Redesigning a minibinder against a bacterial DNA specificity protein

The target is a bacterial type I restriction modification DNA specificity domain-containing protein: MAHLFTENGVPLLRGQNVLPGRIDLTDSKFISQQTHNLWKKSALRGGDIVIVRVGYPGTSAVVPKDFGAANAASLVVVRPNSSCVDSDFMCWVLLSDIGRRQVKAALVGGAQQVINIGTAASLLLPVPAKNEQRAIAGALSDVDALLGAQDRLIAKKRVLKQAAMQQLLTGQTRLPGFHGEWEVKRLGDLAKIQRGASPRPIDSPVWFDDNSLIGWVRISDVTRSGMFLIETTQRLSPLGVEHSRPVATGSLIMSICATVGRPIITHIDVCIHDGFVVFDNLQTDQRFLYYVLKWIEPDWSKHGQTGSQMNLNTGLINGTRISLPPLAEQTAIAEVLTEMDAELVGLEQRREKTRALKQAMMQELLTGRTRLVRPQEATT

The starting binder has 64 residues: MSDSDDSSFNFILRMLSIVREKKKNGEKSVTLDYSGFELSEDFKELAQELAEHYKSKGFRVRLI

The two are predicted to dock like this:
Amino acid sequence: MAHLFTENGVPLLRGQNVLPGRIDLTDSKFISQQTHNLWKKSALRGGDIVIVRVGYPGTSAVVPKDFGAANAASLVVVRPNSSCVDSDFMCWVLLSDIGRRQVKAALVGGAQQVINIGTAASLLLPVPAKNEQRAIAGALSDVDALLGAQDRLIAKKRVLKQAAMQQLLTGQTRLPGFHGEWEVKRLGDLAKIQRGASPRPIDSPVWFDDNSLIGWVRISDVTRSGMFLIETTQRLSPLGVEHSRPVATGSLIMSICATVGRPIITHIDVCIHDGFVVFDNLQTDQRFLYYVLKWIEPDWSKHGQTGSQMNLNTGLINGTRISLPPLAEQTAIAEVLTEMDAELVGLEQRREKTRALKQAMMQELLTGRTRLVRPQEATT
Amino acid sequence: MSDSDDSSFNFILRMLSIVREKKKNGEKSVTLDYSGFELSEDFKELAQELAEHYKSKGFRVRLI
């Protein structure tokens, strides 16, 4: 097979080129026109459905009508009877729970994790009237297109934020009206940096109380959060608090093990264990320092010791040098970056609502629980 | 799904269906009135997102 590949020619689609509902020609292989003309049984046409056999079996996409010449290897190719079945509708069914459950059931008990033509031929599909199939597929396609546009916008805004951090936190580009000199200072000169403490033995239930208002910060609470820590999965009893380091709401903390160098600002009262530090008595704008620490975060791994150990200590953190502008510029930079983050959070929340809409539409329309086409609408 | 969510969901389905029918007929815009629906704020925002998406594709949707 590989000896027939060319740098140009007719695309040869394989499982890696098929994503849920779309074909991706990134890294596609090609065959000569002559080879394509010989491989007639796997030659693709607009409206064909390609189904992944191996790896992610059941993943499906429709070949677009304007796709051009293409061939397939190691895919199931379905050519629906266009008098009865709309290809886009069928693809939505295959991608839904209706299709996925049947594919999963067909693979159970076999030594192979492979869909074959017999398996594909045995799939049961709902088949409403074709005009309803088109209406359903169109409605789902419109919402899916919105979701895709939201994903692309979010990705673009993330790149812009990263560029803004690079330019503004280094002084490469300055906000209008700021000309003051940047200074290099040690983190230890900019904050009182203190390590947390754990009650011992940590396995004892006496330290914890689900009814407490005092959170017990875990790495997982930090890694699933954005800039602000608003909840923890565990909470400390009053006795646990006495044997730990309490940290008030509105404090900047940073992890120093497991996920190394991840900063977060508390929005609840917590205690931190010895895998964290708190930055008290700040000589900087707090949000500015948060963004500096976020910007440094990938670089902490470069200070790890030989082997797999990736821990920070207060000595290393205190000795870390940063360059910073006068306070007024720090605040202005933090405001820009905070506004970009707030925009991203809002966009991500809107995308999740769109995703939930798409899921609800698939559940209601593909099962027939909600009907989209009304037989009497022509009289109004 | 709650009664309020059902009303909101049905409006969204109606919007999607009407826009597709108008496009099929060669039209370039539509005005949709949701005064007869009890929409949550989340669904009002989602309807506006859809309207902006259609506008980016050359079809104007006005929600009143």

The site is helical, with a nonpolar strip (target A139, V143, L146, L357, M361 and L365) accompanied by charged residues (target D142, R350, K353 and E364). Binder helix 1 meets it through F9, I12, L13, L16 and R20, and helix 2 through D42, E45, L46, E49, L50, H53 and Y54. All structures here are models, and the effects on binding are predicted from them, not measured. Substitutions are always in the binder, and target residues are labelled as such.

Step 1. E45→D and L50→M, both in helix 2, give a poorer predicted binder. Originally E45 forms a salt bridge with target K353, and L50 rests against target L146. The variant cannot be placed reliably, so its contacts are unknown. Aspartate has less reach and methionine is more flexible than leucine, but their effects cannot be separated. The starting sequence remains the working design.

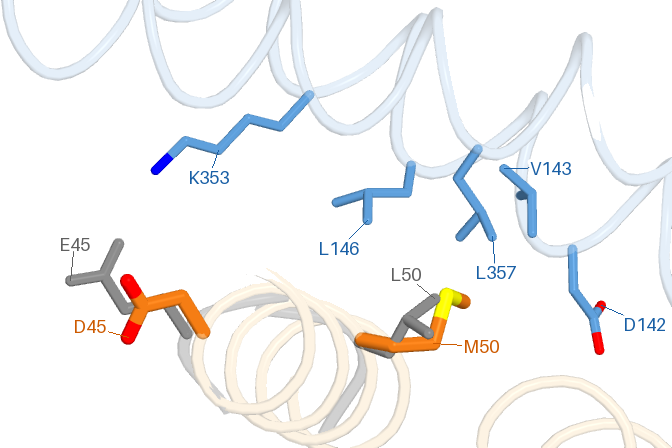
L50→M and E45→D near target L146 and K353, with old side chains gray, new ones orange and target residues blue. Here and below, any dashes link polar atoms that lie close in one sampled model; the text follows the consensus of the predictions, so the two can differ.

Step 2. With R20→Y in helix 1 and D42→W in helix 2, the design ranks worse, and neither is kept. R20 had touched target G138, while D42 had paired with target K353. No dependable binding geometry emerges. Tryptophan cannot supply the negative charge that complements the lysine, which may contribute.

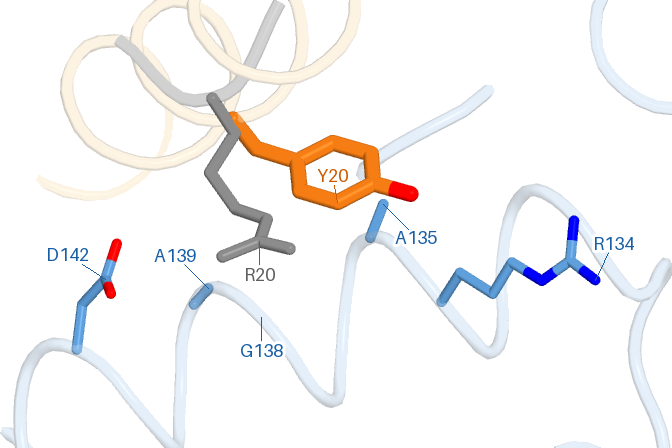
R20→Y beside target A135, G138 and D142.

Step 3. Three helix 2 substitutions, F43→Y, E45→Q and H53→W, yield a better predicted binder. Position 43, previously without a steady partner, now grazes target L357. Q45 gives up the salt bridge to target K353 and lies against target R350. W53 retains the histidine's contacts with target A145 and L146 and extends to target D142. Its larger ring plausibly covers more of that helix, although the gain belongs to the group. All three enter the working design.

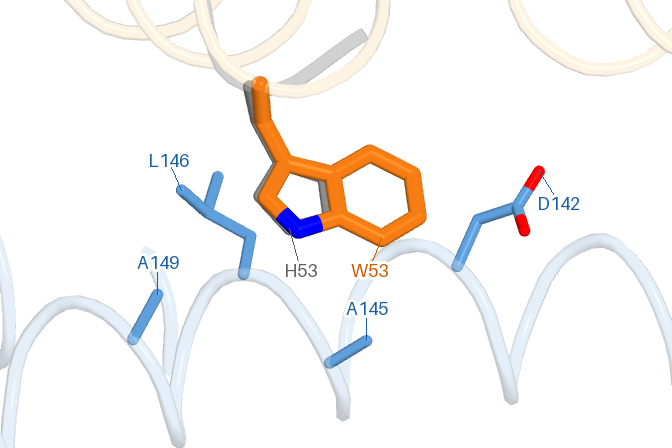
H53→W with target D142, A145, L146 and A149.

Step 4. The combination of S17→F, K22→Y and L50→D ranks far worse and is discarded. In helix 1, S17 had hydrogen-bonded to the backbone of target V373, and K22 had brushed target T379. The variant's placement is uncertain. Phenylalanine lacks serine's hydroxyl, and aspartate would bring a charge against the nonpolar target L146, so either could be costly.

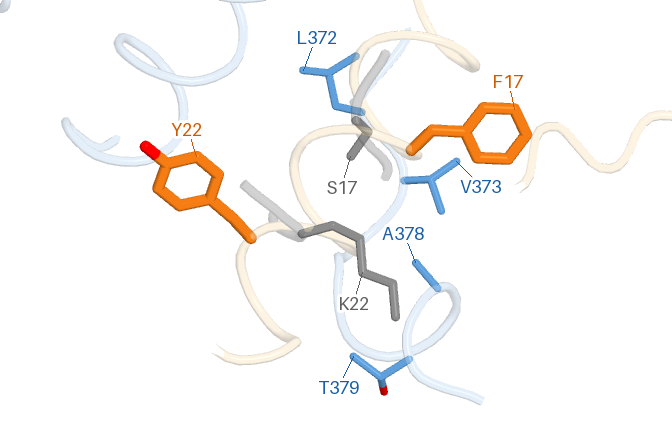
S17→F and K22→Y, overlaid on the earlier design's pose, near target L372, V373 and T379.

Step 5. F9→V, R20→K and L50→M make a far poorer predicted binder, leaving the working design unchanged. F9 had spread across target L357, A360, M361 and E364, a surface that valine is probably too small to cover. R20 had met target G138, and L50 target L146. With no trustworthy model of the new complex, the blame cannot be apportioned, though L50→M has now appeared in two setbacks.

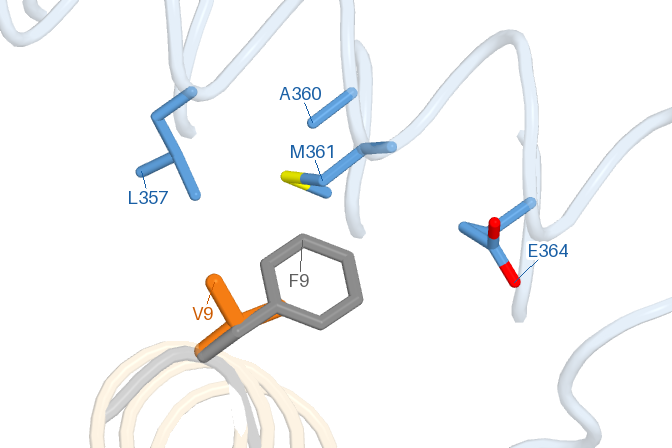
F9→V, overlaid on the earlier design's pose, with target L357, A360, M361 and E364.

Step 6. A variant carrying F9→Y, S17→F and E49→V ranks worse and is set aside. Y9 keeps the same neighbours, and F17 reaches target A135 and L372. V49 touches target L146 but forfeits the glutamate's hydrogen bond to target Q150 and salt bridge to target R350. Binder L13, E21 and Q45 also lose touch with target L372, P375 and R350, respectively. The new nonpolar contacts apparently do not repay these losses.

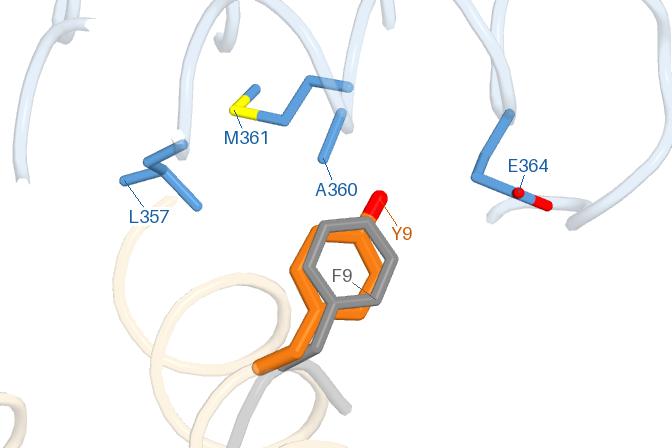
F9→Y against target L357, A360, M361 and E364.

Step 7. Exchanging acids at two positions, D5→E and E49→D, produces a better predicted binder. Position 5, in helix 1, has no consistent target contact in either form. The shorter D49 preserves the salt bridge to target R350 and meets target L146, while losing the hydrogen bond to target Q150. Binder E21 and L46 part from target P375 and T354. The contacts do not clearly explain the gain, but comparison with step 6 suggests that charge matters more than length at position 49. Both substitutions are carried forward.

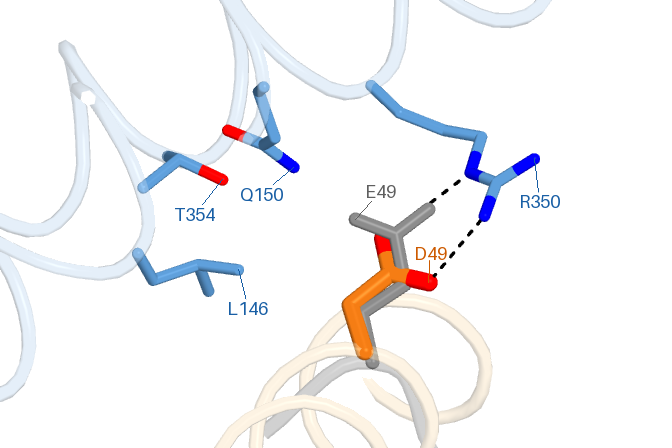
E49→D among target L146, Q150, R350 and T354.

Step 8. After S17→Y, V19→T and E41→D, the design ranks worse, so none is retained. Where S17 only skims target L372, tyrosine lies against target A135, L372 and V373. Positions 19 and 41 stay out of the interface. Binder R20 leaves target A135 for target G138 and a salt bridge with target D142, while D49 loses target L146. Added contacts need not improve a prediction.

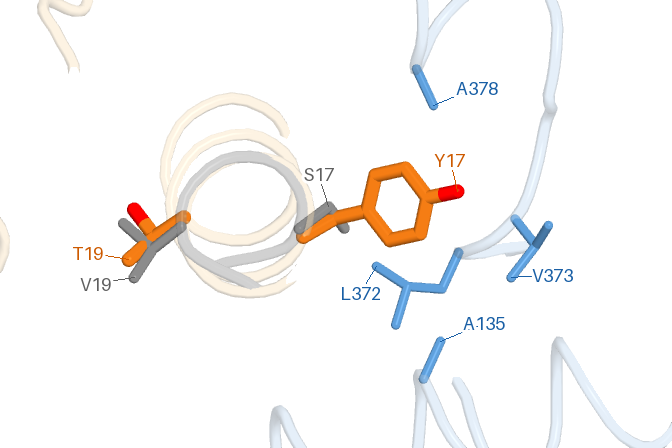
S17→Y and V19→T with target A135, L372, V373 and A378.

Step 9. Pairing M15→Q with S17→Y gives a far poorer predicted binder, which is also dropped. Y17 makes the same contacts as in step 8, and R20 moves similarly, adding a hydrogen bond to the backbone of target G138. Neither residue at position 15 engages the target, so the contacts leave the larger decline unexplained. Methionine may help support the binder's own fold.

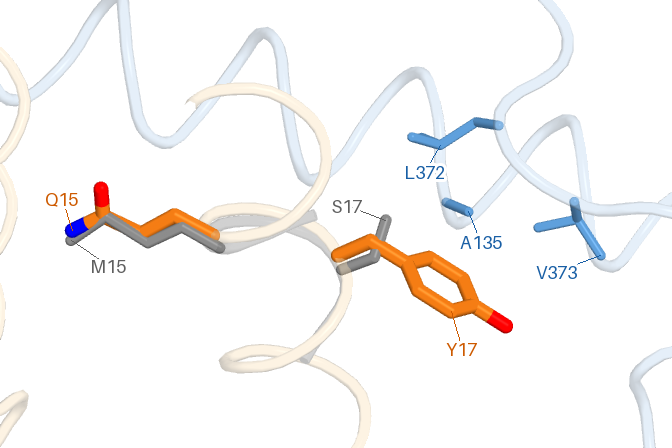
S17→Y and M15→Q with target A135, L372 and V373.

Step 10. D3→T and D6→E leave the ranking essentially unchanged. Both sit early in helix 1 and lack a steady target partner before and after, which probably accounts for the indifference. The working design keeps its aspartates.

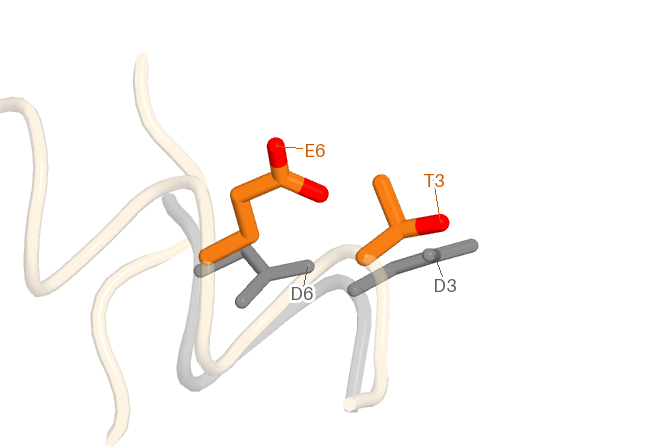
D3→T and D6→E, with no target residue near enough to draw.

Step 11. With E21→Q and K24→A, the design ranks about level and is not adopted. These substitutions remove opposite charges from the other end of helix 1. Neither position holds a target contact in either design, so the charges seem to matter little here.

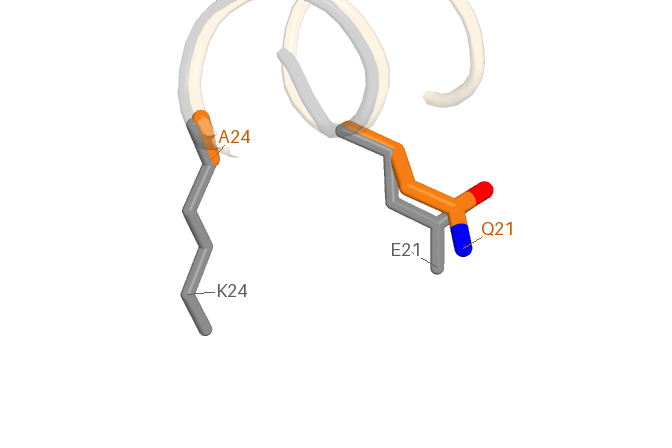
E21→Q and K24→A, with no target residue in drawing range.

Step 12. D42→E, L46→E and Y54→L together rank far worse and are rejected. In the working design, D42 pairs with target K353, L46 sits against target K353 and L357, and Y54 hydrogen-bonds to target D142. The variant has no reliable placement. Likely liabilities include a carboxylate in place of the nonpolar L46 and a leucine that cannot reproduce tyrosine's hydrogen bond.

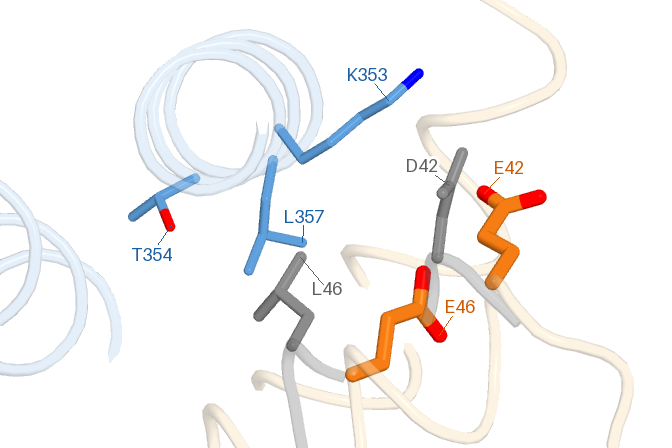
L46→E and D42→E, overlaid on the earlier design's pose, near target K353, T354 and L357.

Step 13. In helix 1, L13→I, L16→Q and R20→E make a better predicted binder. I13 keeps target L365 but trades target M361 and L372 for target A135. Q16 leaves target V143 and M361, lies along target G138, A139 and D142, and hydrogen-bonds to that aspartate. E20 gives up the arginine's contact with target A135. The binder also shifts: F9 and I12 leave target L357 and gain target L365 and M361, respectively, while D42 picks up target L357. An amide suits a neighbouring carboxylate, but the benefit could equally come from the repositioning. All three join the working design.

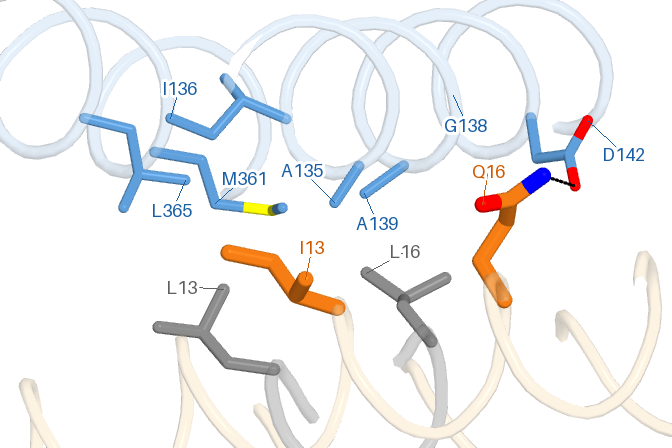
L16→Q and L13→I with target A135, G138, A139, D142, M361 and L365.

Step 14. D42→S with Y54→R ranks far worse, and the working design stands. S42 still touches target L357 but loses target K353. R54 replaces tyrosine's packing and hydrogen bond at target D142 with a salt bridge, while Q16 loses its hold on that residue. Binder D6 also approaches the like-charged target E364. The new ion pair appears insufficient to offset these changes.

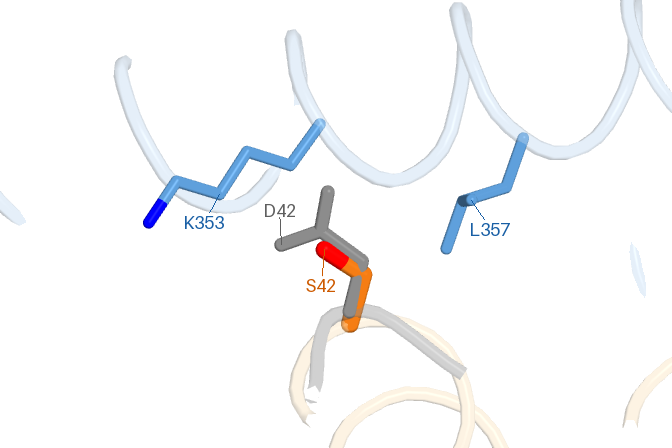
D42→S beside target K353 and L357.

The best design is that of step 13, a far better predicted binder than the start, with a confidently modelled interface: MSDSEDSSFNFIIRMQSIVEEKKKNGEKSVTLDYSGFELSEDYKQLAQDLAEWYKSKGFRVRLI

It carries D5→E, L13→I, L16→Q, R20→E, F43→Y, E45→Q, E49→D and H53→W.

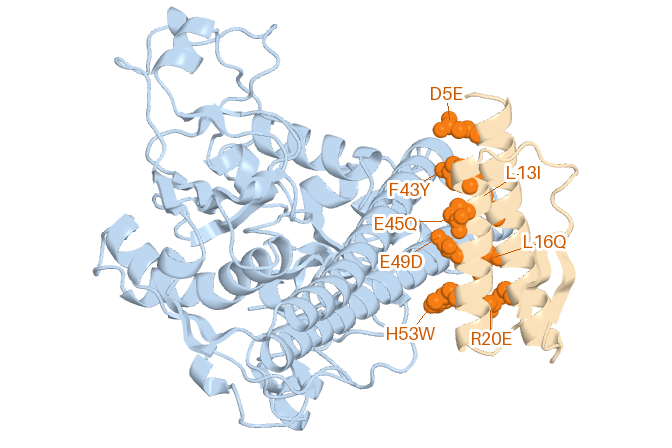
The final complex, with the target pale blue, the binder pale orange and side chains that differ from the start as orange spheres.

Because every step combines substitutions, preferences at single positions are inferences. The predictions favor a nonpolar centre: F9, I12 and I13 over the patch around target M361 and L365, L46 against target V143 and L357, and L50 against target V143 and L146. Aromatic rings extend this surface, with W53 over target A145 and L146, and Y43 meeting target M361 and hydrogen-bonding to the backbone of target L357.

Around that centre, they favor aspartates at binder positions 42 and 49, facing target K353 and R350, and the neutral hydrogen-bond donors Q16 and Y54 at target D142. Neutral glutamine serves at position 45. They disfavor designs that put acids at 46 or 50, shrink F9, place an aromatic ring at 17, replace Y54, or remove the negative charge at 42 or 49.